# Mutating an antibody Fv against an ABM domain-containing protein

The surface covered by the antibody combined an exposed stretch of strand, where hydrophobic and charged side chains sat close together, with a neighboring helical patch rich in leucine and phenylalanine. It belonged to an ABM domain-containing protein from Erythrobacteraceae. All structures and binding effects here were model predictions, and experiments might show something different.

Target sequence: MLIVLAEANLGEGALDAGRDAFPAMVEASRAEEGCLGYSYAVDILDASKFVIVEKWVDDAALAFHFQTPHMAKFQQALQGLDIEITELAKYQADDGSPLM

Starting antibody: VH: EVQLVQSGAEVKKPGSSVKVSCKASGYDFLFSAIHWVRQAPGQGLEWIGEILPALGIIKYNQKFKDRATLTVDKSTSTAYMELSSLRSEDTAVYYCARSVLERGENGLNVWGQGTLVTVSS VL: DIQMTQSPSSVSASVGDRVTITCKASQSNDNRRAWYQQKPGKSPKLLIYKDGNLGSGVPSRFSDSGSGTDFTLTISSLQPEDFATYFCQQYSSGRLTFGGGTKVEIK

Antibody residues carry the prefix H: (heavy chain) or L: (light chain), and target residues have none. Numbering is sequential along each chain.

## Valine in place of H:Leu101

H:Leu101, in CDR-H3, lay against Ile85, Glu87 and Leu88 and shared a backbone-to-backbone hydrogen bond with Leu88. Predicted effect of valine here: unfavorable for binding.

Valine touched Ile85, Thr86 and Glu87 but lost both the packing and the hydrogen bond with Leu88, which probably loosened the loop's hold on the strand. The starting antibody remained the working design.

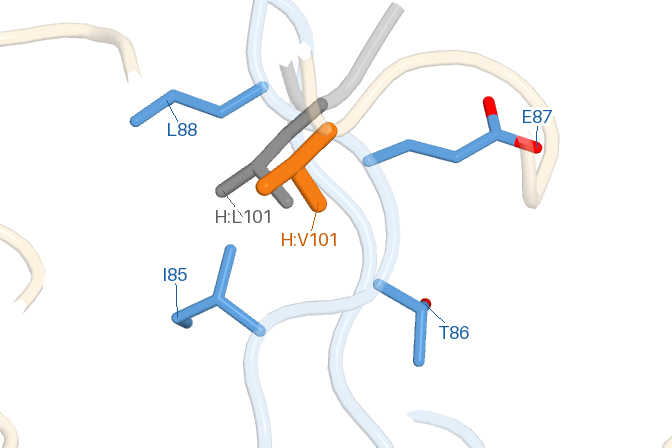
Valine in place of H:Leu101 beside Ile85, Glu87 and Leu88, with the old side chain gray, the new one orange and target residues blue. Each close-up shows one of several predicted models, with close polar atoms joined by dashes; the text goes by what most predictions agree on, which may be fewer bonds.

## Valine in place of H:Phe31

H:Phe31, in CDR-H1, bridged the helical residues Leu62 and Phe66 and the strand residues Leu88 and Lys90. The sequence containing valine here was predicted to bind more loosely than the working design.

Only the Leu88 contact survived at this position, although H:Leu101 picked up Thr86. The short, branched side chain was probably too small for the site.

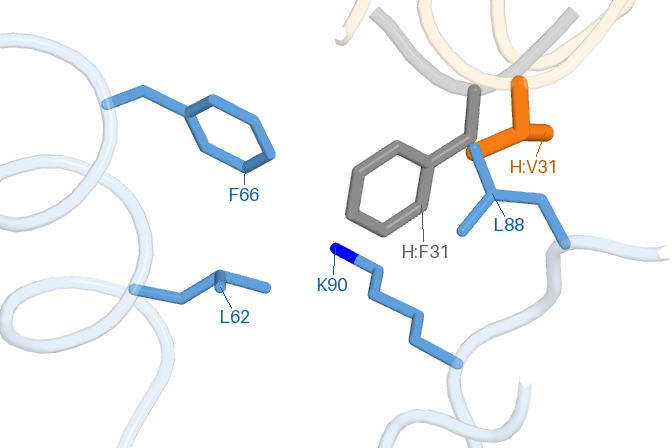
Valine in place of H:Phe31, with Leu62, Phe66, Leu88 and Lys90.

## Lysine in place of H:Phe31

Lysine replaced the same ring among Leu62, Phe66, Leu88 and Lys90. As I read the prediction, this was a large loss for binding.

The antibody could no longer be placed reliably on the target. A positive charge was likely costly among hydrophobic side chains and next to Lys90.

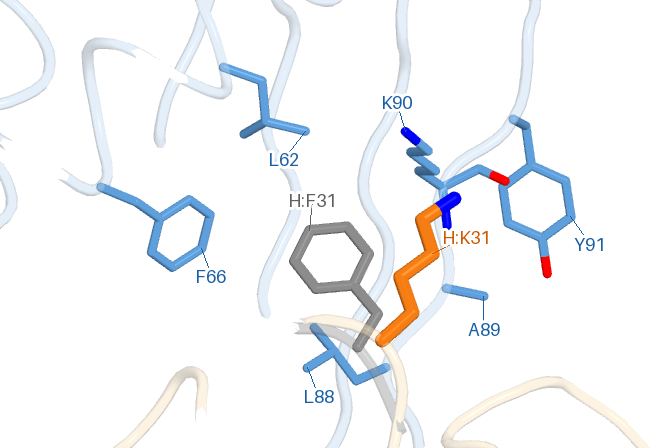
Lysine in place of H:Phe31, laid onto the earlier design's pose near Phe66, Leu88 and Lys90.

## Aspartate in place of H:Phe31

Aspartate brought a negative charge to the ring's site between Phe66, Leu88 and Lys90. As far as predicted binding went, it was severely detrimental.

No trustworthy pose emerged. Aspartate can pair with lysine in principle, but the cost of stripping water from it in this greasy site probably dominated. Phenylalanine stayed.

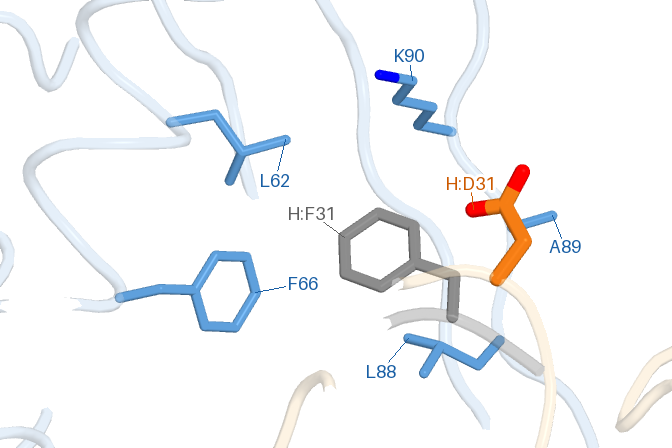
Aspartate in place of H:Phe31, with Leu62, Phe66, Leu88 and Lys90.

## Arginine in place of H:Glu102

H:Glu102, in CDR-H3, only grazed Ala89. Computed effect of arginine here: favorable for binding.

Arginine formed a salt bridge with Glu87, rested on Ala89 and hydrogen-bonded to Tyr91. H:Phe31 also reached Ala89, and the backbone of H:Arg103 bonded to Glu87. Reversing the charge likely turned repulsion from the acidic strand into attraction. This became the working design.

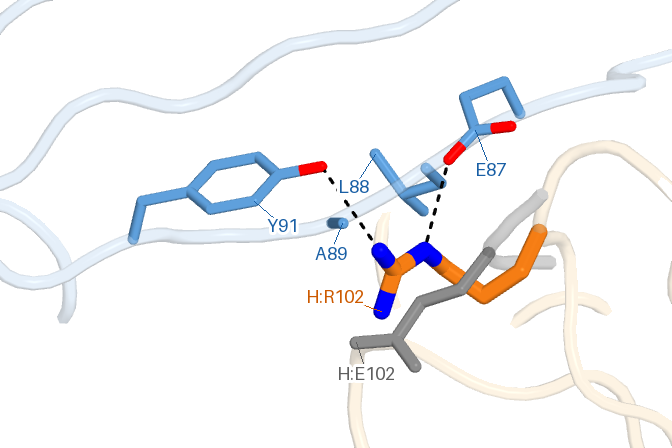
Arginine in place of H:Glu102, with Glu87, Ala89 and Tyr91.

## Tryptophan in place of H:Phe31

H:Phe31 now touched Val4, Leu62, Phe66, Leu88, Ala89 and Lys90. With tryptophan there, the sequence was modelled as binding more loosely.

The larger ring kept all of these except Ala89, while neighboring H:Leu30 came away from Phe66. I inferred that the extra bulk crowded the loop. The mutation was dropped.

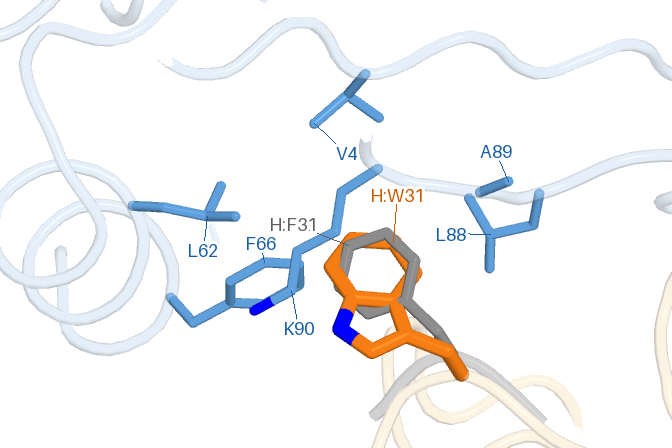
Tryptophan in place of H:Phe31, with Val4, Phe66, Leu88 and Ala89.

## Tryptophan in place of H:Asp28 and H:Lys59, aspartate in place of H:Phe31, glutamate in place of H:Arg103

Before these mutations, H:Asp28 paired with Lys90, H:Phe31 filled the hydrophobic site, H:Lys59 in CDR-H2 bonded to the Ile83 backbone, and the H:Arg103 backbone bonded to Glu87. The way I saw it, the combination was a large predicted loss.

The pose was too uncertain to read. Aspartate at H:31 had been very damaging alone and may have sufficed, but the other contributions could not be separated. None was kept.

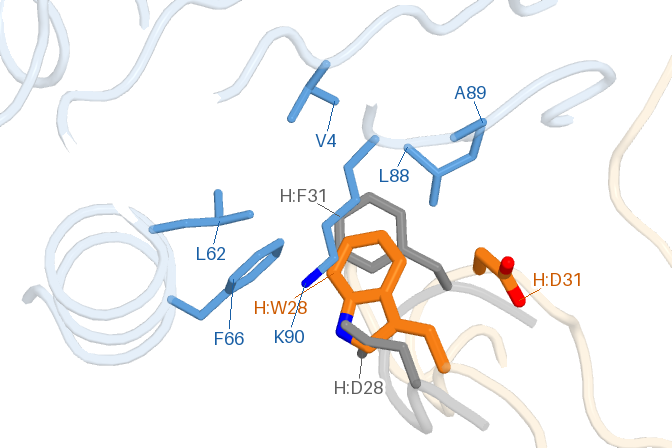
Aspartate in place of H:Phe31 and tryptophan in place of H:Asp28, with Phe66, Leu88 and Lys90.

## Leucine in place of H:Gly56

H:Gly56, in CDR-H2, hydrogen-bonded to Gln79 through its backbone. For modelled binding to the target, leucine here was beneficial.

Leucine lay against Gln75, though the Gln79 bond was not seen in this model. It probably helped by covering helical surface that glycine, lacking a side chain, left open. It joined H:Arg102 in the working design.

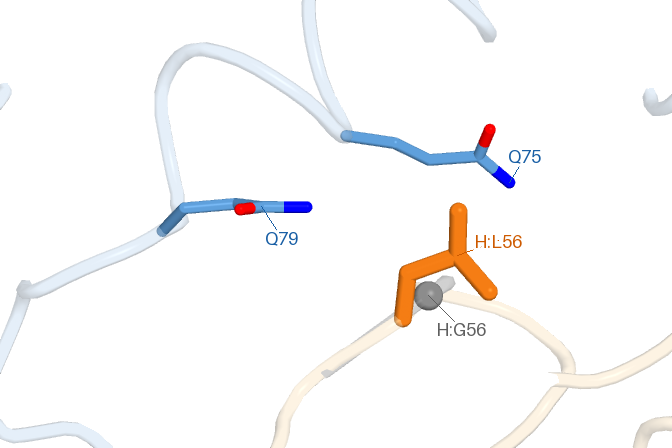
Leucine in place of H:Gly56, with Gln75 and Gln79.

## Arginine in place of H:Ala33

H:Ala33, in CDR-H1, had no consistent contact with the target. Predicted effect of arginine here: about neutral for binding.

Arginine hydrogen-bonded to the Ile85 backbone, while H:Arg102 lost its salt bridge with Glu87. The gain and loss may have cancelled. The working design kept alanine.

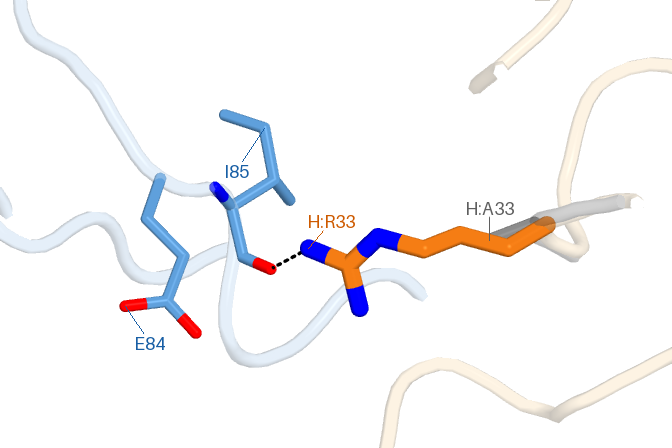
Arginine in place of H:Ala33, with Glu84 and Ile85.

## Leucine in place of H:Phe31, valine in place of H:Leu56, lysine in place of H:Arg102, tryptophan in place of L:Tyr91

H:Phe31 sat by Phe66 and Leu88, H:Leu56 touched Gln75, H:Arg102 paired with Glu87, and L:Tyr91 in CDR-L3 brushed Glu84. The sequence containing all four replacements was expected to bind more loosely.

H:Leu31 touched Leu88 and Lys90, H:Val56 met Gln75 and Gln79, and L:Trp91 packed against and hydrogen-bonded to Glu84. H:Leu55 gained Met71. H:Lys102 lay on the target's Tyr91 without the Glu87 salt bridge, a possible cost that this design did not isolate. The set was dropped.

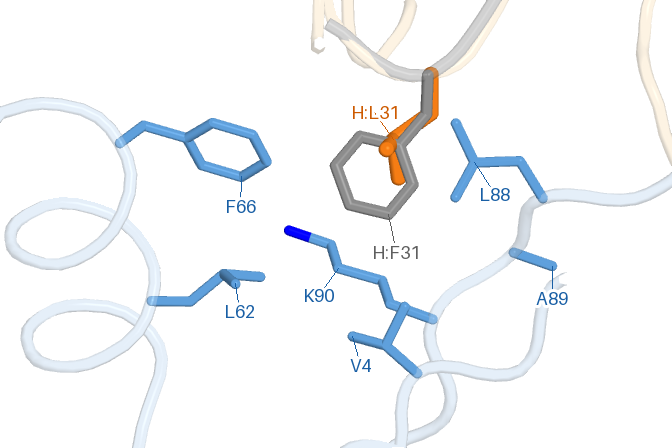
Leucine in place of H:Phe31, with Phe66, Leu88 and Lys90.

## Valine in place of H:Leu55

H:Leu55, in CDR-H2, nestled among Phe74, Leu78 and Ile85. To my eye, valine here was a computed loss for binding.

Valine reached only Leu78, although H:Ile57 gained Ile83. Leucine's length seemed necessary to span helix and strand, and it stayed.

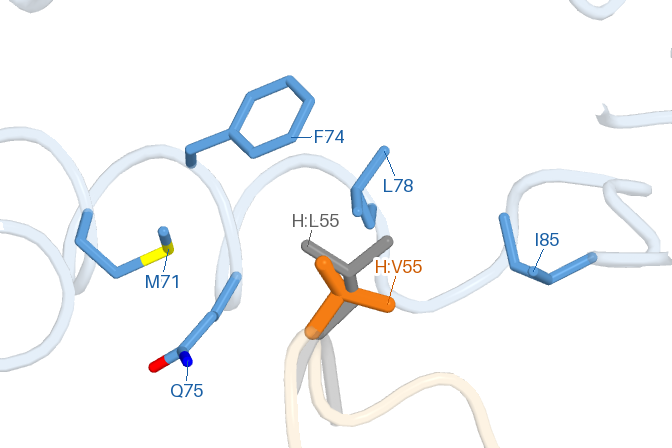
Valine in place of H:Leu55, with Phe74, Leu78 and Ile85.

## Leucine in place of H:Phe31, valine in place of H:Leu101, glutamate in place of H:Arg103, tyrosine in place of L:Ser92

H:Phe31 and H:Leu101 both contacted Leu88 and its surroundings, the H:Arg103 backbone bonded to Glu87, and L:Ser92 in CDR-L3 had no stable partner. As far as predicted binding went, these mutations together were detrimental.

H:Leu31 retained Leu88 and Lys90, and H:Val101 lay along Ile85 through Leu88 without the backbone bond. H:Glu103 scarcely met Glu87, H:Arg102 lost its salt bridge, and L:Tyr92 found no lasting contact. An added acid near Glu87 and the missing backbone bond were both plausible causes. The working design was unchanged.

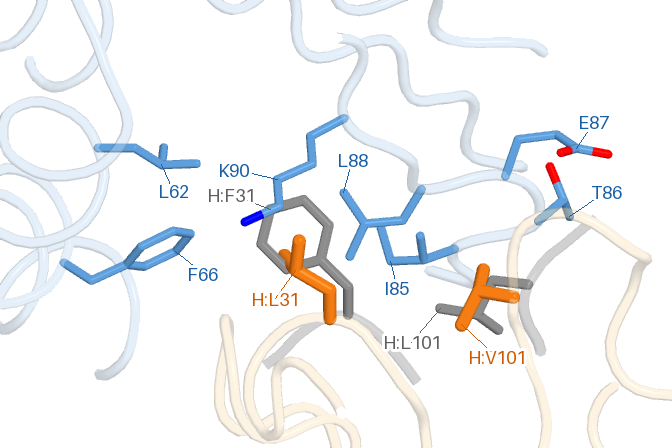
Valine in place of H:Leu101 and leucine in place of H:Phe31, with Phe66, Ile85, Glu87 and Leu88.

## Leucine in place of H:Phe31

Here leucine alone replaced the ring that touched Val4, Phe66, Leu88, Ala89 and Lys90. The sequence was predicted to bind with roughly unchanged tightness.

Leucine kept only Leu88 and Lys90, so contacts did not explain the tolerance. Taken with valine and tryptophan, it suggested that moderate hydrophobic bulk mattered more than aromaticity. It also pointed to other mutations as the trouble in the combinations containing H:Leu31. Phenylalanine was retained.

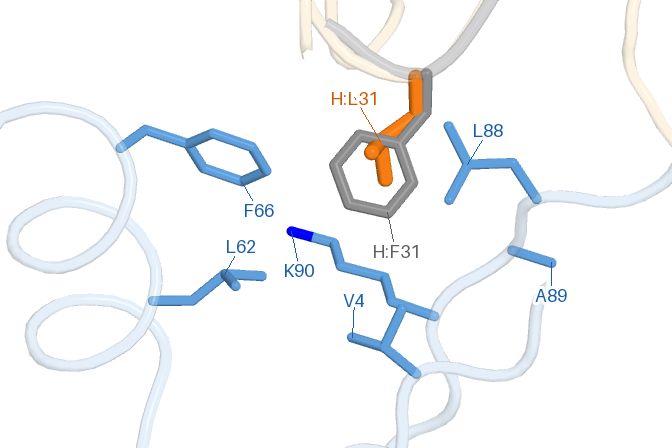
Leucine in place of H:Phe31, with Val4, Phe66, Leu88 and Lys90.

## Arginine in place of H:Ala33 and L:Tyr91, valine in place of H:Leu101, leucine in place of L:Arg33

Neither H:Ala33 nor L:Arg33, in CDR-L1, engaged the target consistently. H:Leu101 held the strand at Ile85, Glu87 and Leu88, and L:Tyr91 skimmed Glu84. As I read the model, the combination was a gain for binding.

L:Arg91 formed a salt bridge with Glu84 as L:Arg32 lost its own, and the L:Gly94 backbone also bonded to Glu84. H:Arg33 bonded to the Ile85 backbone. H:Val101 covered Ile85 through Leu88, this time keeping the backbone bond. L:Leu33 had no regular contact, and H:Phe31 lost Ala89.

Alone, H:Arg33 had been neutral and H:Val101 unfavorable, so the new arrangement at Glu84 or cooperation among the mutations may have been responsible. All four entered the working design.

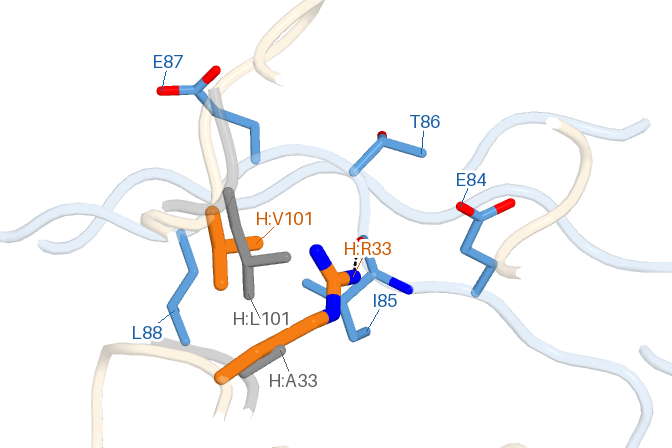
Valine in place of H:Leu101 and arginine in place of H:Ala33, with Glu84 through Leu88.

## Isoleucine in place of H:Val101

H:Val101 ran along Ile85 through Leu88 and bonded to the Leu88 backbone. In terms of computed binding, isoleucine here was essentially neutral.

It preserved the same packing and hydrogen bond, so its extra carbon apparently added little. Valine stayed.

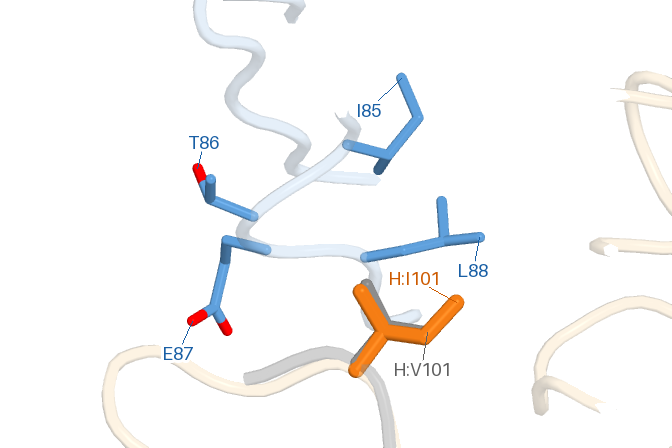
Isoleucine in place of H:Val101, with Ile85 through Leu88.

## Tyrosine in place of H:Phe31, isoleucine in place of H:Leu55, lysine in place of H:Arg103 and L:Arg91

H:Phe31 touched Leu62, Phe66, Leu88 and Lys90, while H:Leu55 touched Phe74, Leu78 and Ile85. H:Arg103 paired with Glu7, near the like-charged Lys49, and its backbone bonded to Thr86 and Glu87. L:Arg91 paired with Glu84. Predicted effect of replacing all four: strongly unfavorable for binding.

H:Lys103 preserved arginine's contacts, but L:Lys91 let go of Glu84, H:Ile55 lost Phe74, and H:Tyr31 traded Leu62 for Val4 and Ala89. H:Lys59 also lost Ile83, and H:Arg102 lost Ala89. The missing salt bridge, poorer packing and a hydroxyl in a hydrophobic site could each have contributed. None was carried forward.

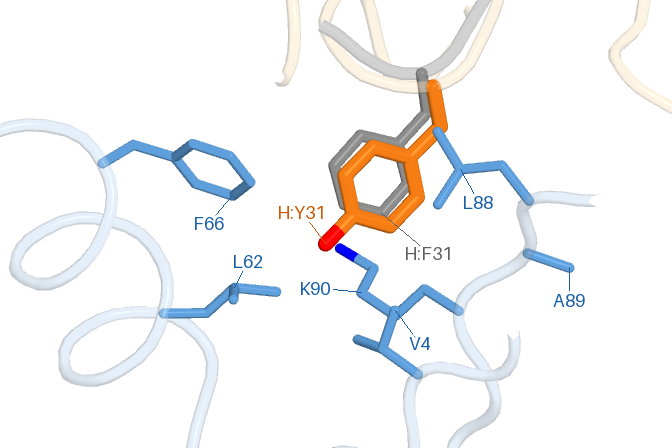
Tyrosine in place of H:Phe31, with Val4, Leu62, Phe66 and Leu88.

## The final design

The best design carried arginine in place of H:Ala33, H:Glu102 and L:Tyr91, leucine in place of H:Gly56 and L:Arg33, and valine in place of H:Leu101. It was predicted to bind far better than the starting antibody, with a confidently modelled interface.

Final sequence: VH: EVQLVQSGAEVKKPGSSVKVSCKASGYDFLFSRIHWVRQAPGQGLEWIGEILPALLIIKYNQKFKDRATLTVDKSTSTAYMELSSLRSEDTAVYYCARSVVRRGENGLNVWGQGTLVTVSS VL: DIQMTQSPSSVSASVGDRVTITCKASQSNDNRLAWYQQKPGKSPKLLIYKDGNLGSGVPSRFSDSGSGTDFTLTISSLQPEDFATYFCQQRSSGRLTFGGGTKVEIK

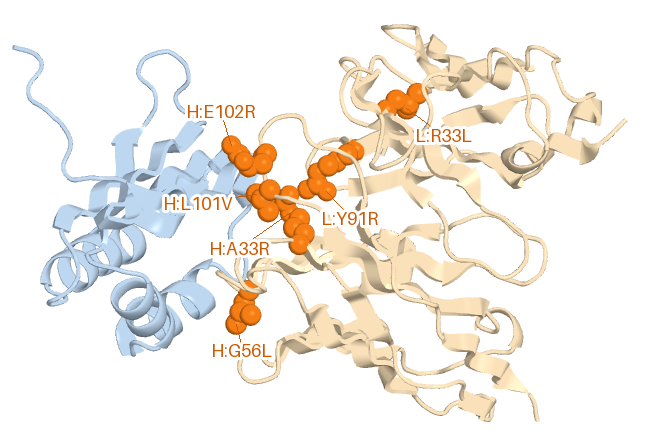
The final complex, with the target pale blue, the antibody pale orange and side chains that differ from the start as orange spheres.

## What this target wanted from a binder

The predictions favored well-sized hydrophobic side chains between helix and strand: phenylalanine or leucine at H:31 by Leu88, and leucine at H:55 against Phe74, Leu78 and Ile85. Leucine at H:56 extended the coverage to Gln75. At H:101, leucine, valine and isoleucine each served in designs that kept the backbone bond to Leu88.

Around that core, they favored positive charges facing the target's acids. The clearest case was arginine at H:102 by Glu87. Arginine at L:91 by Glu84 was supported only in combination, as was H:Arg33 at the Ile85 backbone. H:Arg103 paired with Glu7, H:Asp28 with Lys90 and H:Lys59 with the Ile83 backbone, though none was mutated alone.

The predictions argued most strongly against charge at H:31. They also disfavored valine or tryptophan there, shortening H:55, and acidic side chains on CDR-H3 near Glu87.